# Designing a nanobody against a Pseudomonas recombinase: one glutamine and its neighbors

The busiest spot on this target is a glutamine, an uncharged polar side chain on a helix with greasy and charged residues on either side. A binder that settles here has to satisfy all three kinds of chemistry at once.

The target is a tyrosine-type recombinase/integrase from Pseudomonas, possibly just one domain of it. Enzymes of this family cut and rejoin DNA. The binder is a nanobody, a single antibody domain that grips mainly through three loops, CDR1, CDR2 and CDR3. Every structure and every outcome here is computed; nothing has been measured in a laboratory.

Target sequence: MPERDVLLLWLTHTTGLRVTELAQLEISNVLHPSGSVRSEVHLSSAITKGARARNVYLTHARCIDALKRWLDVRLQRGWGGGWI

Starting nanobody: QVQLVESGGGLVQAGGSLRLSCGASGTDDILHLMGWYRQASGKQRELVASITIFGGPLYADSVKGRFTISRDNAKNTVYLQMNSLKPEDTAVYYCKAGRVYDDTLYHYWGQGTQVTVSS

Structure prediction before any mutation:
């Protein structure tokens, strides 16, 4: 999925967030109730698979754009009642 | 409680245009997905178009190039611009919205608005 591959490239370069960690995040972890992207994302130790909990910062514009495109794909899949 | 109200349906000649609107009330939170389904008499309800909060639209093949979905996030409102209408577009058009809360996608439906396209 090209949206995920682009996001992974930007995230590994800018924040260290892994695709498996991204797949475990809930929508509320990355979006405010208003729909804007959170600049600070908390990764609990459950998400880091036993590593220390940490915060990552989503401030690079291209990284934010890649996240939005990936979220678009996930949200559109949700009409079927499936994976989000 | 989320409530969806459609408007803009009616009778139009083939080749004409209509603009549907659907406003949401009963929530201060953004609706993550909004879209339009339609149901012609005797047929199954089908997806026409959908759009996310980030503006990633999806269209049924039968309406691509003729219909445009858009949304106003500040108003939690979705629009469907329908151009080059054909008699086969005749249906009840339903607004649908999706809200993700606590990792669950909740679905909401409007009551529907009739669109009739005459030759």
């Amino acid at each position: 999925m090209p949206e995920r591959d682009v996001l992974l490239l930007w995230l590994t370069h800018t924040t260290g967030l892994r695709v498996t960690e991204l797949a475990q995040l809930e929508i509320s972890n990355v979006l405010h109730p208003s729909g804007s992207v959170r600049s600070e994302v908390h990764l609990s130790s459950a998400i880091t698979k036993g590593a220390r909990a940490r915060n990552v910062y989503l401030t690079h514009a291209r990284c934010i754009d890649a996240l939005k495109r990936w979220l678009d794909v996930r949200l559109q899949r949700g009409w079927g009642g499936g994976w989000i | 409680q989320v409530q969806l109200v459609e408007s803009g349906g009616g009778l139009v000649q083939a080749g004409g245009s209509l603009r549907l609107s659907c406003g949401a009330s009963g929530t201060d939170d953004i609706l993550h997905l909004m879209g339009w389904y339609r149901q012609a008499s005797g047929k199954q309800r089908e997806l026409v178009a959908s759009i996310t909060i980030f503006g990633g639209p999806l269209y049924a093949d039968s309406v691509k190039g003729r219909f445009t979905i858009s949304r106003d996030n500040a108003k939690n409102t979705v629009y469907l611009q329908m151009n080059s209408l054909k008699p086969e577009d005749t249906a009840v058009y339903y607004c649908k919205a999706g809200r993700v809360y606590d990792d669950t996608l909740y679905h909401y439906w409007g009551q529907g608005t009739q669109v009739t396209v005459s030759s």

Residues are numbered sequentially along each chain, not by an antibody scheme. The glutamine is the target's Q76. In the starting model it meets the binder's S50, T52, G56 and L58, all in CDR2. Nearby, the binder's F54 covers the target's L31, K68, L71 and D72. CDR1 reaches P33, S34, G35 and L75 on the target, while CDR3 lies near I27, E26 and G78. Each mutant below is compared with the incumbent, the best design so far.

1. The first mutant carries two replacements, D to I at position 29 in CDR1 and G to I at position 98 in CDR3. Predicted binding is sharply reduced, and the incumbent stays. In the incumbent, D29 only grazes the target's P33 and G98 has no steady contact at all, so little direct contact was at stake. Yet the mutant's binding pose can't be modelled with confidence. The contacts don't explain why, and the two replacements can't be separated.

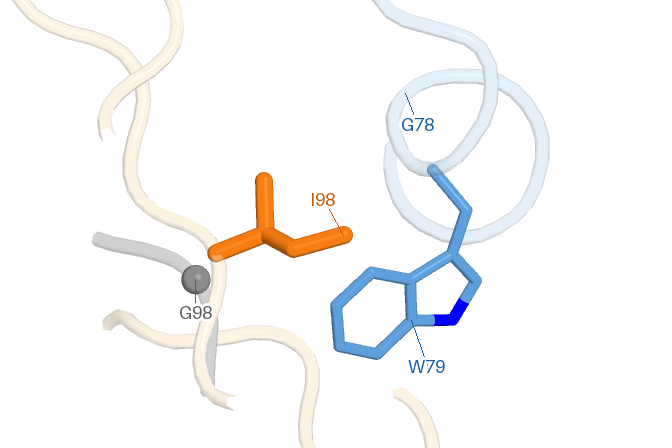
G to I at position 98, with the new side chain (orange) laid onto the earlier design's pose beside the old residue (gray) and the target's G78 and W79 (blue). These views use one predicted model apiece and draw its polar contacts as dashes; the discussion ignores those that don't recur across predictions.

2. Next comes S to G at position 50, in CDR2. Predicted affinity is lower, so the starting design remains the incumbent. S50 bonds to the target's Q76 twice, once through its backbone and once through its side chain. Glycine has no side chain to offer, and the model no longer settles on a reliable pose. The likely reason is the missing polar group opposite Q76.

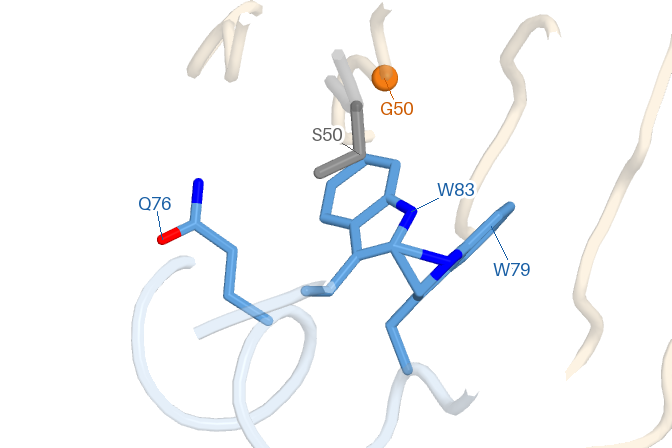
S to G at position 50, with the target's Q76, W79 and W83.

3. This mutant pairs G to V at position 56 in CDR2 with V to L at position 100 in CDR3. It loses ground: predicted binding is reduced and the incumbent is kept. V56 retains the backbone hydrogen bond to the target's Q76 and now also leans against D72, while L100 still rests on I27, as V100 did. One plausible reason is that a greasy valine gives the charged D72 nothing it can use, though the paired change at 100 leaves that unproven.

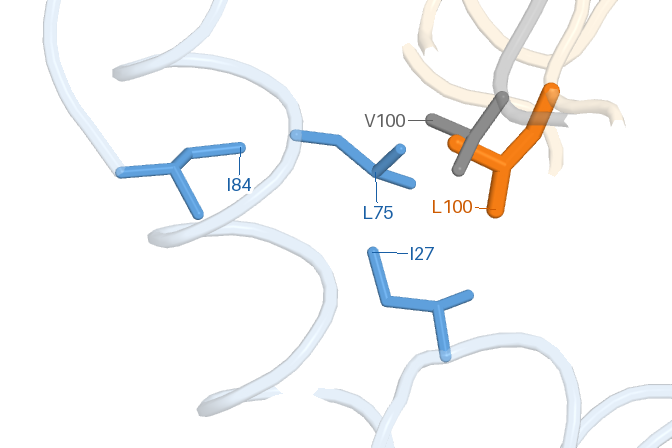
V to L at position 100, with the target's I27, L75 and I84.

4. Two CDR3 positions change together here: V to D at position 100 and D to N at position 103. Predicted binding is unchanged, and the incumbent holds its place. D103 sits close to the target's E26, acid facing acid, whereas N103 is neutral and only grazes it. D100 keeps the contact with I27, but L33 in CDR1 loses its contact with L75. Since one acid goes as another arrives, the two replacements may cancel out.

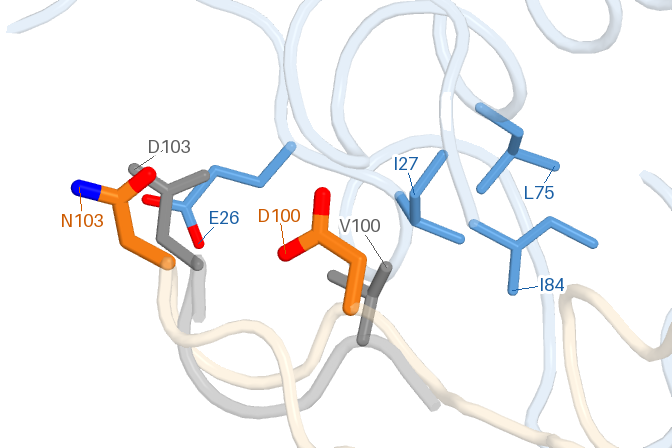
D to N at position 103 and V to D at position 100, with the target's E26, I27, L75 and I84.

5. G to R at position 55, in CDR2, leaves predicted affinity about where it was, so the incumbent is not replaced. G55 only brushes the target's D72. R55 reaches much further, forming a salt bridge with D65 and touching D72 and R69. Elsewhere, H32 gains a hydrogen bond to the backbone of P33, D103 gains a backbone-to-backbone bond with G81, and L105 now touches W79. The new arginine also sits near R69, which has the same charge, and that repulsion may offset the gains.

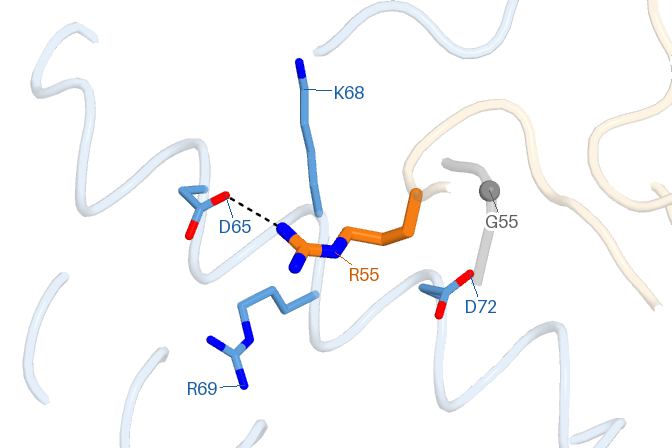
G to R at position 55, with the target's D65, K68, R69 and D72.

6. In this mutant D becomes S at position 103, in CDR3. Predicted binding is improved, and the mutant becomes the new incumbent. The aspartate had placed a negative charge beside the target's E26, which is also negative. S103 instead makes a hydrogen bond to E26, and its backbone pairs with the backbone of G81. F54 also picks up a contact with V37. Swapping a repelling charge for a small polar group is the likely source of the gain.

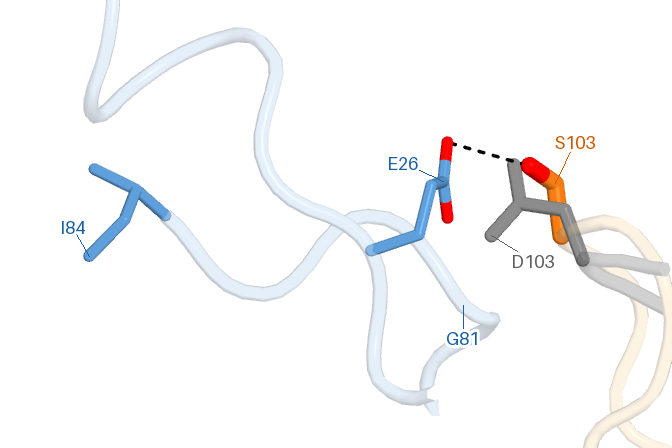
D to S at position 103, with the target's E26, G81 and I84.

7. T to H at position 52, in the middle of CDR2, causes a large predicted loss of affinity, and the incumbent, now carrying S103, stays. T52 does several jobs at once: it hydrogen-bonds to the target's D72 and nestles against D72, L75 and Q76. With histidine there, no dependable pose emerges. Histidine is considerably larger than threonine, so it may simply not fit in the same space.

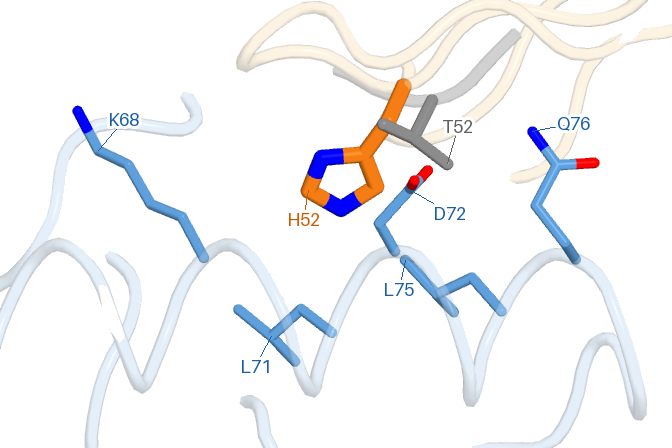
T to H at position 52, with the target's K68, L71, D72, L75 and Q76.

8. D to F at position 29 in CDR1 is combined with L to M at position 105 in CDR3. Predicted affinity is far lower, and the incumbent survives. D29 has only a marginal contact with the target's P33, while L105 rests against G78 and W79. The model gives no trustworthy placement for the mutant. Contacts alone don't account for so large a drop, and this pair doesn't show which replacement is responsible.

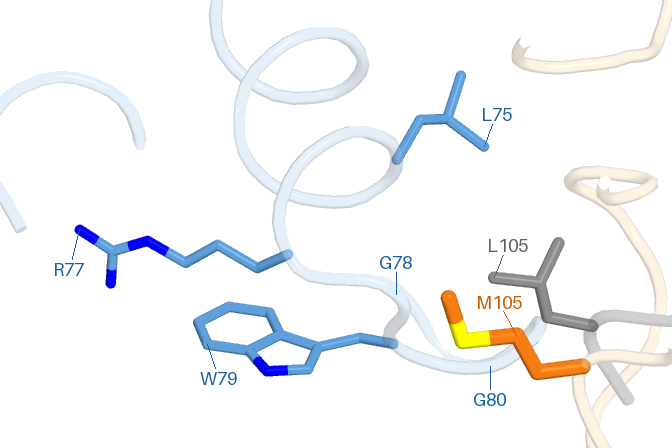
L to M at position 105, laid onto the earlier design's pose, with the target's L75, R77, G78, W79 and G80.

9. Here CDR2 changes twice, S to R at position 50 and I to S at position 53. The predicted loss is again large, and the incumbent is unchanged. S50 holds the target's Q76 through backbone and side chain, and I53 lies against G35. Neither contact can be confirmed in the mutant, whose pose is uncertain. Arginine is far bulkier than serine and may crowd the space near Q76, but the lost isoleucine could matter too.

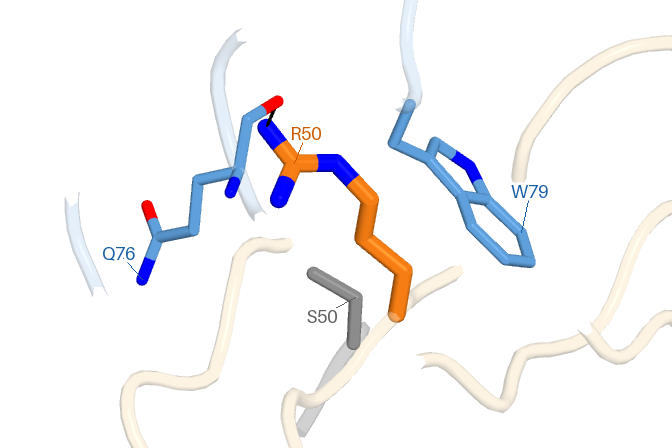
S to R at position 50, with the target's Q76 and W79.

10. This mutant joins I to N at position 53 in CDR2 with S to D at position 103 in CDR3. Predicted binding is reduced, and the incumbent remains. There are new bonds: N53 reaches the backbone of the target's G35, and D103 bonds to both the side chain and the backbone of S28. H32 also gains a contact with L31. Against that, I30 loses its backbone pairing with P33, and D103 again sets an acid beside E26. That returning repulsion is a likely contributor, though N53 may share the blame.

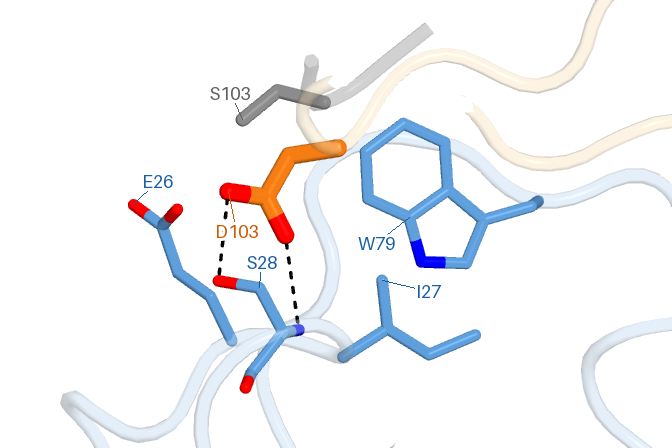
S to D at position 103, with the old binder laid onto the new pose and the target's E26, I27, S28 and W79.

11. Two CDR2 replacements arrive together, S to D at position 50 and G to T at position 56. Predicted affinity is far higher, the mutant becoming the new incumbent. D50 keeps a side-chain hydrogen bond to the target's Q76 but gives up the backbone one. T56 keeps its backbone bond to Q76 and adds a side-chain hydrogen bond to D72. Small contacts disappear elsewhere, I30 with G35 and F54 with V37. The extra polar link to D72 is a reasonable explanation, but the pair alone can't say how the credit divides.

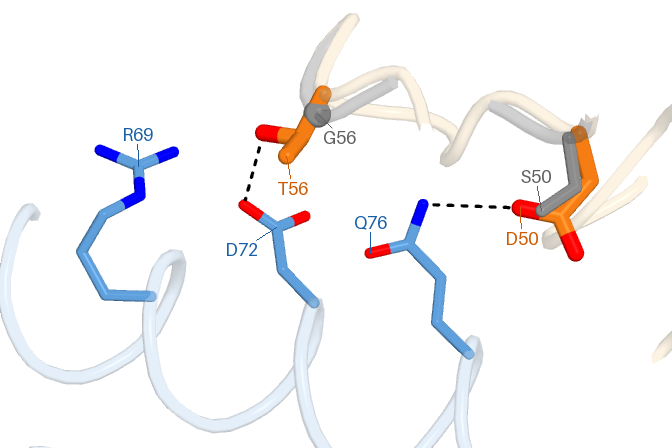
G to T at position 56 and S to D at position 50, with the target's R69, D72 and Q76.

12. T to G at position 56 reverses half of that pair while leaving D50 in place. Predicted binding is reduced, so the incumbent keeps T56. Glycine preserves the backbone bond to the target's Q76 but loses the hydrogen bond and the contact with D72. I30 regains G35 and F54 regains V37, while L33 loses L75. Because only one residue changes, this is good evidence within the model that T56 helps, probably through its polar side chain. What D50 adds remains open.

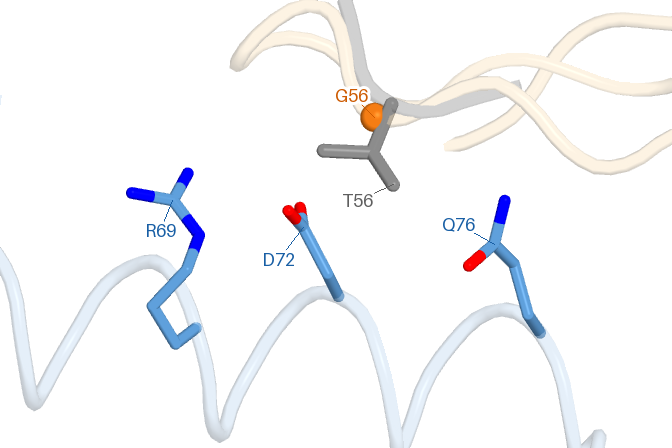
T to G at position 56, with the target's R69, D72 and Q76.

13. The next pair is I to L at position 53 in CDR2 and L to M at position 105 in CDR3. Predicted binding is improved, and this mutant takes over as incumbent. L53 still covers the target's G35. M105 touches L75 and G80 only lightly, having let go of G78 and W79. Nearby, I30 contacts G35 again and R99 forms a hydrogen bond to the backbone of P33, while L33 loses L75. The mix of gains and losses doesn't clearly explain the result, and neither replacement can claim it.

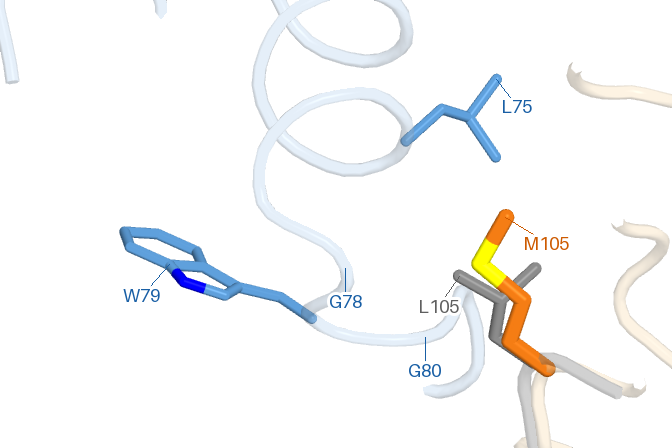
L to M at position 105, with the target's L75, G78, W79 and G80.

14. I to T at position 30 in CDR1 is paired with T to N at position 52 in CDR2. Predicted affinity is far lower, and the incumbent stands. I30 pairs backbone to backbone with the target's P33 and covers S34 and G35; T52 serves D72, L75 and Q76. Both sets of contacts become uncertain, as the model finds no convincing pose. Threonine at 30 is less greasy than isoleucine, which may weaken that edge, but the change at 52 could be equally to blame.

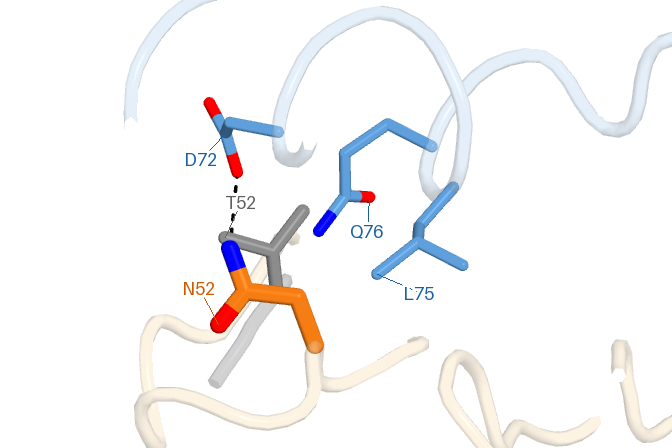
T to N at position 52, with the target's D72, L75 and Q76.

15. Two neighbors in CDR1 change, D to N at position 29 and I to Y at position 30. Predicted binding is reduced, leaving the incumbent in place. N29 grazes the target's P33 much as D29 did. Y30 keeps the backbone pairing with P33 and the contact with S34, but no longer covers G35. M105 gains G78, while R99 loses its bond to P33. Tyrosine's larger, more polar side chain may suit this edge less well than isoleucine, though N29 can't be ruled out.

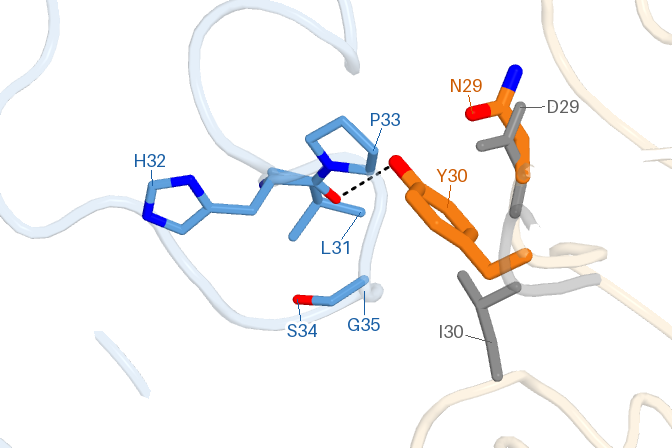
I to Y at position 30 and D to N at position 29, with the target's L31, H32, P33, S34 and G35.

16. D to Q at position 102, in CDR3, leaves predicted binding unchanged, and the incumbent is retained. D102 has no steady contact with the target in this design, and Q102 merely brushes E26. R99 loses its hydrogen bond to the backbone of P33. Removing a negative charge near E26 might be expected to help, but a residue with so little contact probably has little influence.

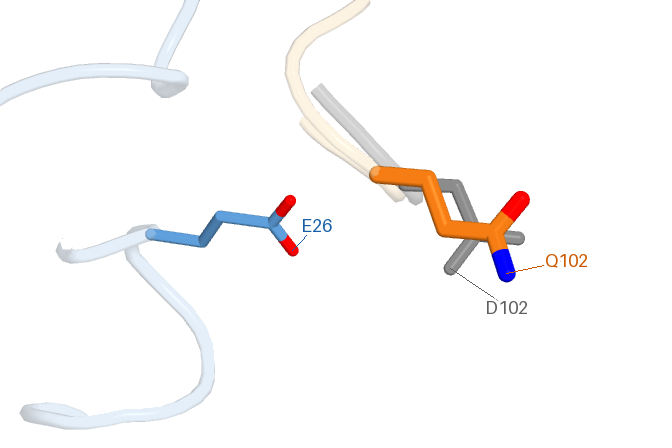
D to Q at position 102, with the target's E26.

17. This mutant repeats D to Q at position 102 and adds F to Y at position 54 in CDR2. Predicted affinity is about the same, so the incumbent is not displaced. Y54 gains a hydrogen bond to the backbone of the target's G35 and touches K68, L71 and D72, but gives up L31. Three other contacts go: I30 with G35, R99 with P33, and S103's hydrogen bond to E26. Both side chains are aromatic, which may be why the swap costs so little.

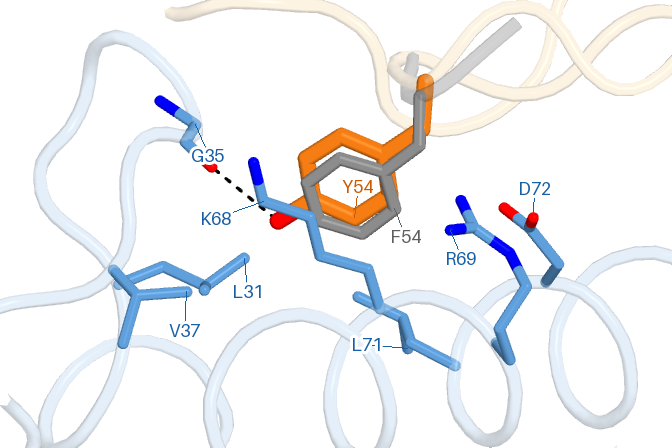
F to Y at position 54, with the target's L31, G35, V37, K68, R69, L71 and D72.

The best design overall is therefore the mutant with L53 and M105, built on S103, D50 and T56. Its predicted binding is far better than the starting design's, and its interface is modelled with confidence.

Final nanobody: QVQLVESGGGLVQAGGSLRLSCGASGTDDILHLMGWYRQASGKQRELVADITLFGTPLYADSVKGRFTISRDNAKNTVYLQMNSLKPEDTAVYYCKAGRVYDSTMYHYWGQGTQVTVSS

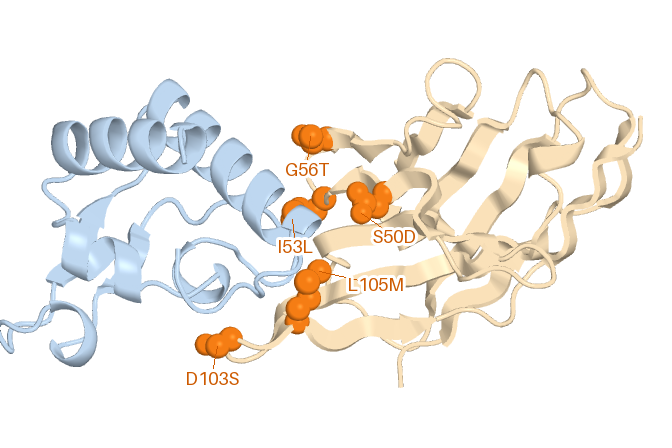
The whole final complex, with the target in pale blue, the binder in pale orange and the side chains that differ from the start as orange spheres.

What does this target want from a binder? The predictions favor a CDR2 that treats Q76 and D72 as polar partners. Position 50 calls for a compact side chain that can hydrogen-bond to Q76: serine and aspartate both serve, glycine does worse, and arginine fails in a paired mutant. Position 52 favors threonine, since histidine alone and asparagine in company both do badly. Position 56 also favors threonine, whose side chain reaches D72; glycine is weaker, and valine shows no benefit in its pair.

Around that core, the surface favors grease. Position 54 wants an aromatic ring over L71 and K68, and phenylalanine or tyrosine will do. Position 53 seems to prefer isoleucine or leucine against G35, and position 30 isoleucine beside P33 and S34, although the alternatives at both were tried only in pairs.

In CDR3, the clearest lesson is to avoid an acid at position 103, near the target's E26; serine is the favored choice. Position 102 appears forgiving. Position 29 deserves caution, because every mutant that changes it is predicted to bind less well, but always with a second replacement present. The contribution of D50, L53 and M105 individually is still unsettled, and testing each alone would be the natural way to find out.